User: The target is the DUF4176 domain-containing protein from Olsenella, and the binder is a nanobody. How does the starting design sit on it? Here are the two sequences, each numbered sequentially along its chain.
Target: MGIGTTYLPIGSVVELKGGERPLMVAAVMARDGNSGRLWDYMGYPYPEGRRDVASDYFFDGDMIESLLHLGYFNDETMAFQSFLAEQEGEYRRQRKESRGEDRS
Starting design: QVQLVESGGGLVQPGGRLRLSCAASGFIKGILLMQWYRQSPGTERELVAAIAWKTSDTDYGDSVKGRFTISRDNAKTTVYLEMNSLKPEDTATYYCSALKTNPDYWGRGTQVTVSS

The predicted pose of the binder on its target:
Amino acid sequence: MGIGTTYLPIGSVVELKGGERPLMVAAVMARDGNSGRLWDYMGYPYPEGRRDVASDYFFDGDMIESLLHLGYFNDETMAFQSFLAEQEGEYRRQRKESRGEDRS
Amino acid sequence: QVQLVESGGGLVQPGGRLRLSCAASGFIKGILLMQWYRQSPGTERELVAAIAWKTSDTDYGDSVKGRFTISRDNAKTTVYLEMNSLKPEDTATYYCSALKTNPDYWGRGTQVTVSS
């Protein structure tokens, strides 16, 4: 059985390695419009949320130190996780390309 | 790496109860979340319950809220699923999963059959 990568649900609150404040997960497989780079997540500072465009923090799963709050889960969340699992391969290829890591 | 071993499945009558265990071993530092999934033949895998490793925050699928409880042993790396008021539709293979970073880790599953 294929085992894919699971993404944290929207609304999860995390601490990043070396980060000063918690972030609330607001998007997965997110593109930073300024750099064109793709990231596993985008989040907003907790507790104030998105107050302006400078509040958009992009990060990958391996940058997470700890999970402080698990986001809301229901059957729709599970359907979305299945969709993300189907997209994982293509997302990983595009993410690598977006960062210039596909150079050989 | 992380190894996950499920146990506690079996055959029970409707209205019965079971307690599943998931023993985690290996390099468990950095686990963010432990989860229980289930799958019946011909269906997609369904998330049943999740527990945040650090805070013990929990969440449940709609179909099991109020009947199932996920918990963990504070001194050990074992996660439990207490299943009460079991129904025939709860019949499935139950899988334990650990979200750490890439990739996720999965157990081999334990069968739960609810039949009158």

Model: The binder uses all three CDRs and some framework. In CDR1, L32 packs on the target's I64 and S66, and L33 on L67 and L70. In CDR2, A52 packs on L67, T55 on L68, D57 hydrogen-bonds to H69, and D59 packs on L70 and F73 while hydrogen-bonding to the backbone of F73. In CDR3, L99 packs on T6 and L8, T101 on D62, and D104 on T6, with hydrogen bonds there too. From the framework, L47 reaches F73 and M78, while R45 and W106 pack on I3. The structures here, and every statement about binding, are computer predictions, not measurements; whether any of these designs really binds is unknown.

User: Take the L32F + D104S mutant, changed in CDR1 and CDR3. Any binding benefit from the pair?

Model: None; it's a predicted liability, and the starting design remains the best design so far. L32 packs on I64 and S66 of the target, and D104 packs on T6 and hydrogen-bonds to its side chain and backbone. In the mutant, neither F32 nor S104 is placed with confidence, so no new contacts can be read. Phenylalanine is bulkier than leucine, and serine is smaller than aspartate and uncharged; either change could be to blame.

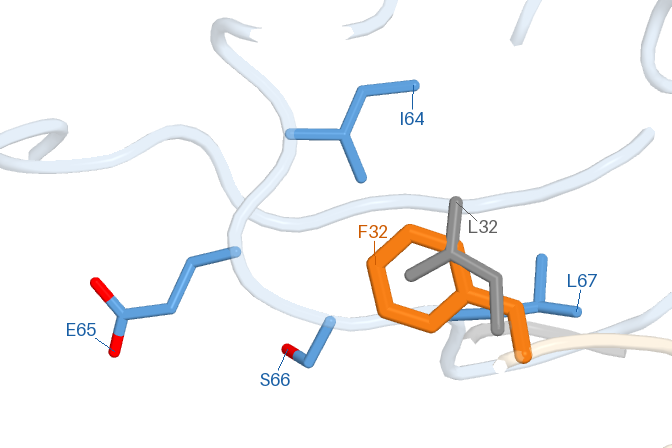
L32F in close-up, with the old side chain in gray, the new one in orange and the target's I64, E65, S66 and L67 in blue. Here and below, any dashes link polar atoms that lie close in one sampled model; only those that persist from model to model count as bonds in the text.

User: Next, A50M + N102S, in CDR2 and CDR3. Does this mutant bring about stronger binding than the best design so far?

Model: No; predicted binding about matches it, so the best design so far stays. A50 only grazes the target's L70, whereas M50 packs on L70 and F73, as a longer nonpolar side chain can. N102 sits loosely near R92, and S102 is just as loose near T5, E88 and R92. Elsewhere, the binder's Q35 gains a hydrogen bond to T6, but L33 loses its packing on L70. The gains and losses may simply offset each other.

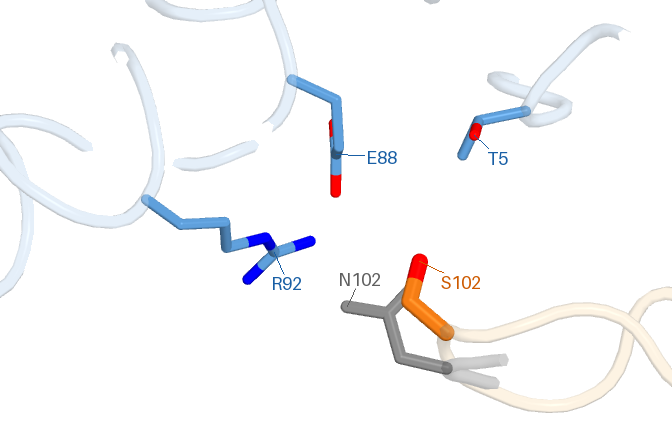
N102S in close-up, with the target's T5, E88 and R92.

User: True or false: relative to the best design so far, D59I + T101N, in CDR2 and CDR3, would favor binding to the target.

Model: False; predicted binding would be about unchanged, and the mutant is not carried forward. D59 packs on the target's L70 and F73 and hydrogen-bonds to the backbone of F73. I59 keeps the packing but, being nonpolar, cannot keep that bond. T101 packs on D62, while N101 has only loose contact with G61, D62 and I64. Neither loss appears to cost much here.

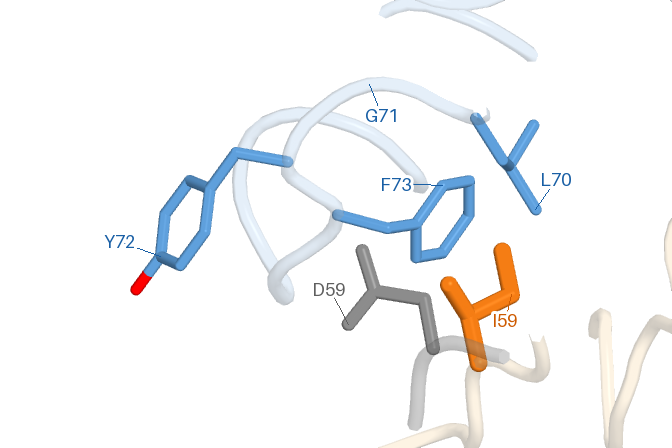
D59I in close-up, with the target's L70, G71, Y72 and F73.

User: What about D59S alone? Does it reduce the binder's predicted affinity for the target?

Model: No, the predicted affinity seems about steady, and the best design so far stays. S59 still packs on the target's F73, but the packing on L70 and the hydrogen bond to the backbone of F73 are gone. Serine is smaller than aspartate, which may explain the shorter reach. As with isoleucine here, losing the bond brings no clear penalty.

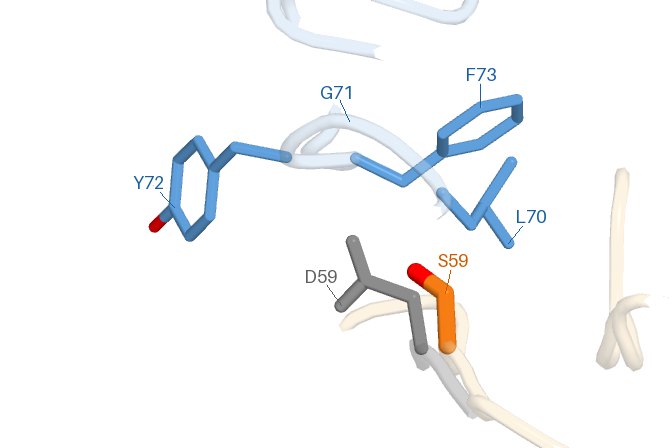
D59S in close-up, with the target's L70, G71, Y72 and F73.

User: Briefly: D57Q + D104N, in CDR2 and CDR3, and binding?

Model: Predicted to improve it, so this mutant becomes the best design so far. D57 hydrogen-bonds to the target's H69. Q57 keeps that bond, adds one to the backbone of L70 and packs on L70 as well, perhaps because glutamine is longer. N104 repeats the contacts of D104: packing on T6 and hydrogen bonds to its side chain and backbone. The binder's D62 loses its packing on the target's N74. The new contacts are at position 57, but the two substitutions were not separated, so neither can claim the gain.

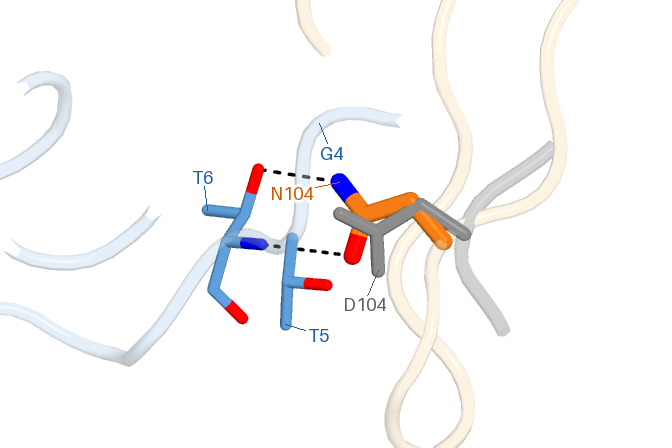
D104N in close-up, with the target's G4, T5 and T6.

User: Back to CDR1: any binding benefit from L32E?

Model: None. It's a large predicted liability, and the best design so far is kept. L32 now packs on the target's I64, S66 and L67. E32 has no reliable placement in the model, so its contacts are unknown. A likely reason is that a charged side chain is a poor replacement for a nonpolar one between I64 and L67.

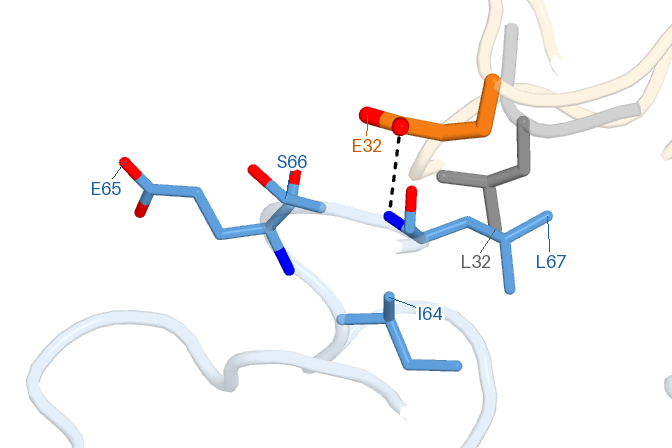
L32E in close-up, with the target's I64, E65, S66 and L67.

User: Does P103I, in CDR3, bring about stronger binding than that of the best design so far?

Model: Yes, stronger binding is predicted, and the mutant becomes the best design so far. The contact at the site itself is slight both times: P103 sits near the target's T5, I103 near I3 and G4. But the whole pose shifts. The binder's Y37 now packs on M78, A52 on L67 and K54 on S66, and D62 no longer sits close to the like-charged D75 of the target. In exchange, Q57 loses its hydrogen bond to H69. The gain may therefore come more from the new pose than from I103's own contacts.

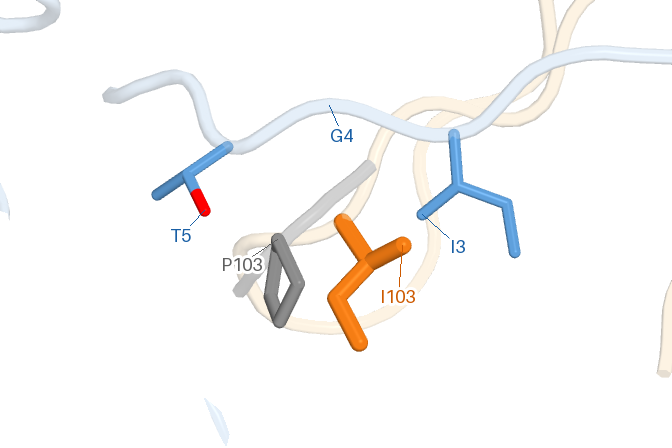
P103I in close-up, with the target's I3, G4 and T5.

User: True or false: relative to the best design so far, L99I + T101S, both in CDR3, would favor binding to the target.

Model: True, as a prediction, and the mutant becomes the best design so far. The contacts don't explain why. L99 packs on the target's T6 and L8, while I99 packs on T6 only. S101 packs on D62 just as T101 did, and the framework's W106 loses its packing on I3. The two substitutions came together, so the credit can't be assigned.

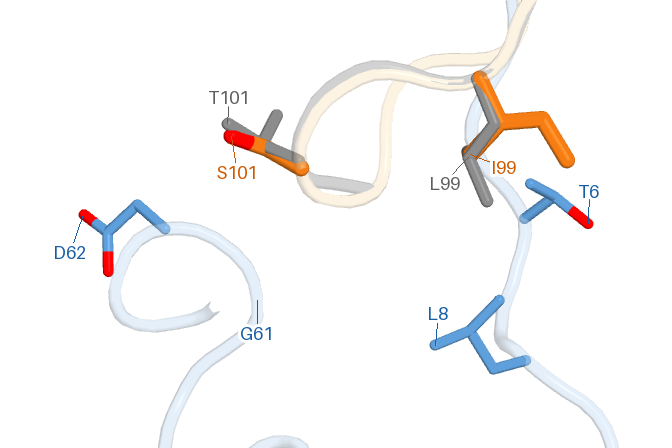
L99I and T101S in close-up, with the target's T6, L8, G61 and D62.

User: Does N104V, in CDR3, reduce the binder's predicted affinity for the target?

Model: No, the predicted affinity seems to increase, and this mutant becomes the best design so far. In the current pose, N104 shares a backbone-to-backbone hydrogen bond with the target's G4, and its side chain packs on T6. V104 keeps the backbone bond and packs on G4, T5 and T6. Valine is nonpolar, which probably suits a position that now works by packing. S101 also gains a hydrogen bond to the backbone of D62.

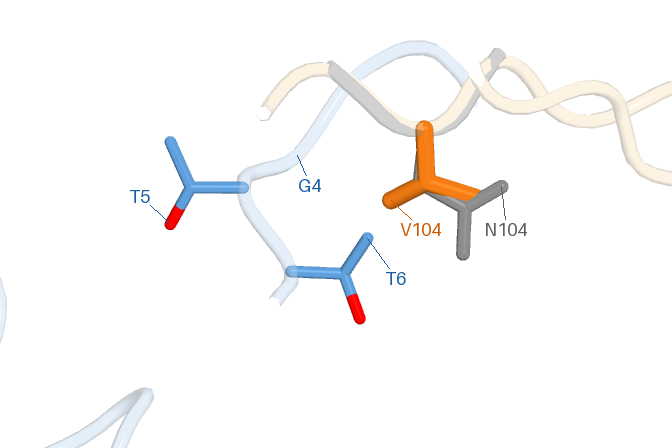
N104V in close-up, with the target's G4, T5 and T6.

User: Briefly: A52I + V104R, in CDR2 and CDR3, and binding?

Model: Predicted to impair it, so the best design so far stays. A52 packs on the target's L67, and the larger I52 spreads onto L67, H69 and L70. R104 keeps the backbone bond with G4 but packs only on T6, losing G4 and T5. Nearby in CDR2, T55 loses its hydrogen bond to the backbone of L68, and Q57 loses both its packing on H69 and its bond to the backbone of L70. The bulk of I52 may disturb those neighbors, but R104 could equally be the cause.

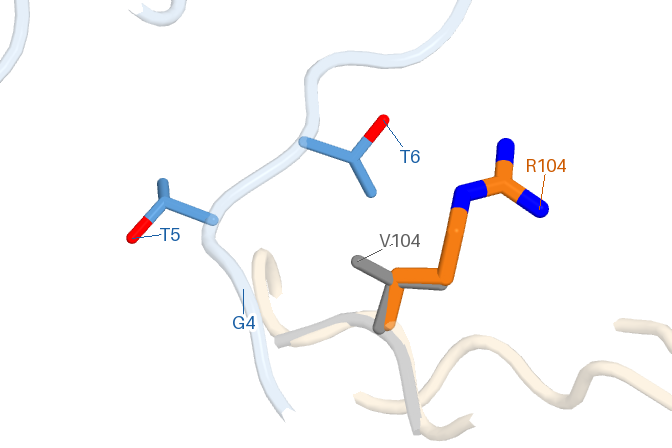
V104R in close-up, with the target's G4, T5 and T6.

User: Any binding benefit from D59G + S101M, in CDR2 and CDR3?

Model: None. It's a large predicted liability, and the mutant is dropped. D59 has only light contact with the target's G71 and F73, and G59 keeps just a loose touch on F73. S101 packs on D62 and hydrogen-bonds to its backbone; M101 still packs there, but its side chain cannot make that bond. L47 gains packing on M78, while N102 loses its packing on Y7. The lost bond at 101 may matter, though the pair leaves the blame shared.

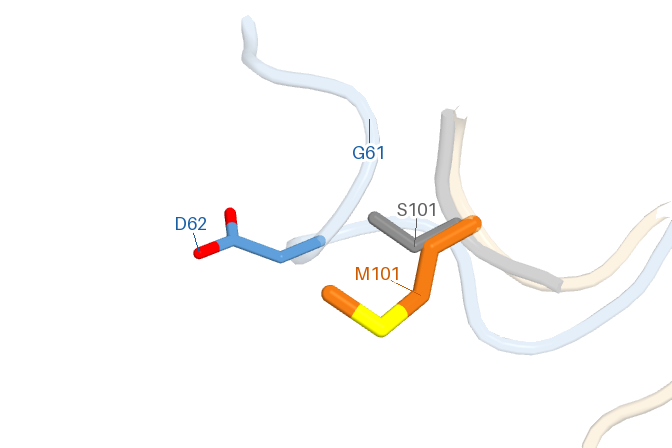
S101M in close-up, with the target's G61 and D62.

User: Does I99P, in CDR3, bring about stronger binding than that of the best design so far?

Model: No, predicted binding weakens greatly, and the best design so far stays. Both I99 and P99 pack on the target's T6, so the listed contacts don't account for the drop.

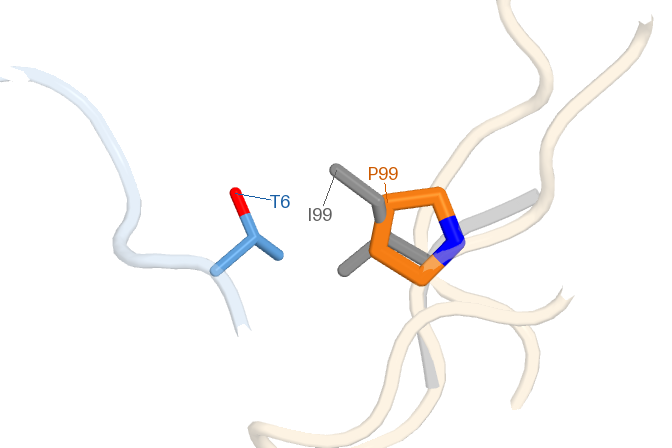
I99P in close-up, with the target's T6.

User: True or false: relative to the best design so far, L32K, in CDR1, would favor binding to the target.

Model: False; it would strongly disfavor binding, by prediction, and it is not kept. L32 packs on the target's I64 and S66, while K32 cannot be placed with confidence. Glutamate met the same fate here, so a charge of either sign seems unsuited to this largely nonpolar contact.

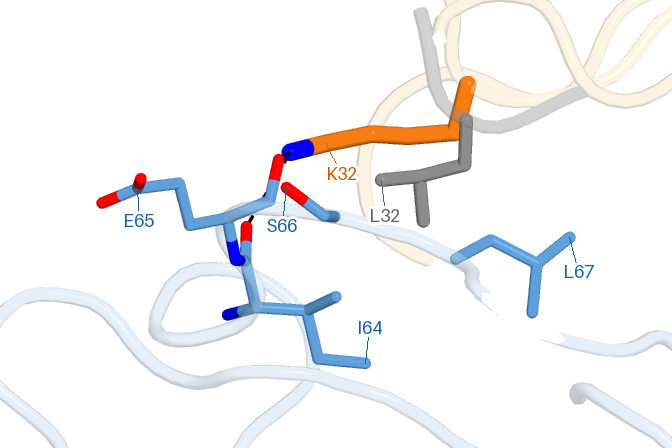
L32K in close-up, with the target's I64, E65, S66 and L67.

User: Does I99L, in CDR3, reduce the binder's predicted affinity for the target?

Model: No, the predicted affinity seems about steady, and the best design so far is unchanged. I99 packs on the target's T6; L99 packs on T6 and L8. The two side chains are equal in size and both nonpolar, which may be why they are interchangeable here. The extra contact with L8 brings no visible gain.

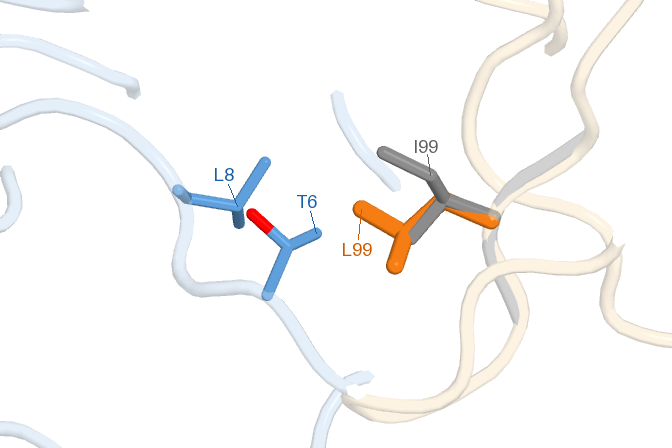
I99L in close-up, with the target's T6 and L8.

User: Briefly: N102Q, in CDR3, and binding?

Model: Predicted to impair it, so the best design so far stays. N102 shares a backbone-to-backbone hydrogen bond with the target's T6, while its side chain packs on Y7 and hydrogen-bonds to D40 and Y41. Q102 keeps the backbone bond, the packing on Y7 and the bond to Y41. It packs on D40 and G61 but loses the hydrogen bond to D40. Glutamine's extra length may fit this spot less well.

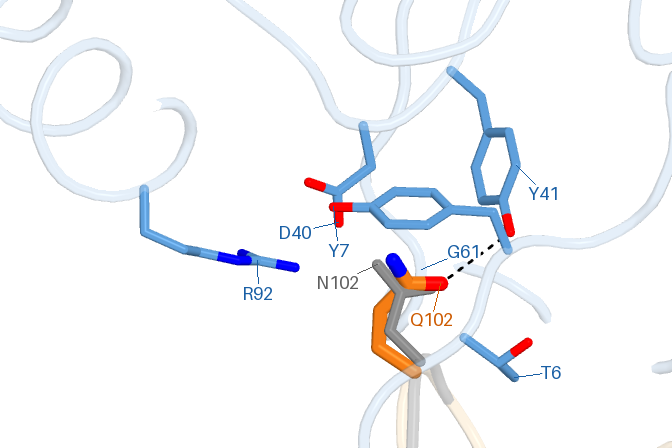
N102Q in close-up, with the target's T6, Y7, D40, Y41, G61 and R92.

User: Any binding benefit from Y105S, in CDR3?

Model: No predicted benefit, no harm, so the best design so far stays. Y105 packs on the target's I3, while S105 is only loosely near G2 and I3. Serine is much smaller and lacks the aromatic ring, yet the lost packing seems to matter little.

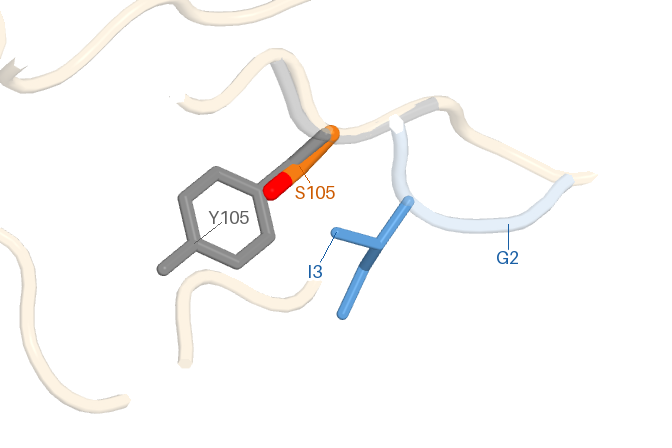
Y105S in close-up, with the target's G2 and I3.

User: Which design comes out best overall, then?

Model: The one carrying D57Q, L99I, T101S, P103I and D104V, the last reached by way of asparagine. It is predicted to bind far better than the starting design.
Best design: QVQLVESGGGLVQPGGRLRLSCAASGFIKGILLMQWYRQSPGTERELVAAIAWKTSQTDYGDSVKGRFTISRDNAKTTVYLEMNSLKPEDTATYYCSAIKSNIVYWGRGTQVTVSS

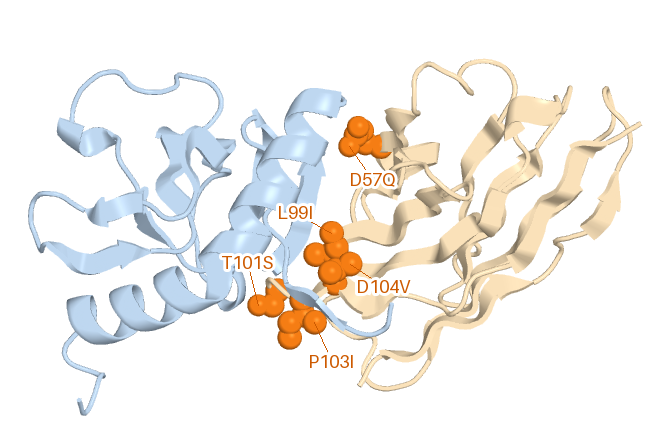
The whole final complex, with the target in pale blue, the binder in pale orange and the side chains that differ from the start as orange spheres.

User: So what does this target want from a binder?

Model: The predictions favor a nonpolar CDR1 tip, a CDR2 that follows the strand from E65 to H69, and a CDR3 that lies along I3 to Y7 and reaches D62.

At 32, keep leucine against I64 and S66. Glutamate and lysine are both predicted to be much worse, and phenylalanine did poorly in a pair. At 57, glutamine reaches H69 and the backbone of L70, though its benefit was never isolated. At 59, isoleucine and serine were tolerated, so aspartate's bond there looks dispensable; glycine was seen only in a failing pair.

At 99, isoleucine and leucine serve equally well against T6, but avoid proline. At 101, a small polar serine can pack on D62 and bond to its backbone; methionine is doubtful. At 102, asparagine suits Y7, D40 and Y41 better than glutamine in the final pose. At 103, isoleucine is favored over proline. At 104, nonpolar valine is favored over asparagine beside G4, T5 and T6, and arginine is suspect. Position 105 is forgiving: tyrosine or serine will do.

More contacts did not always mean better predicted binding, so judge a substitution by the whole interface as well as by its own side chain.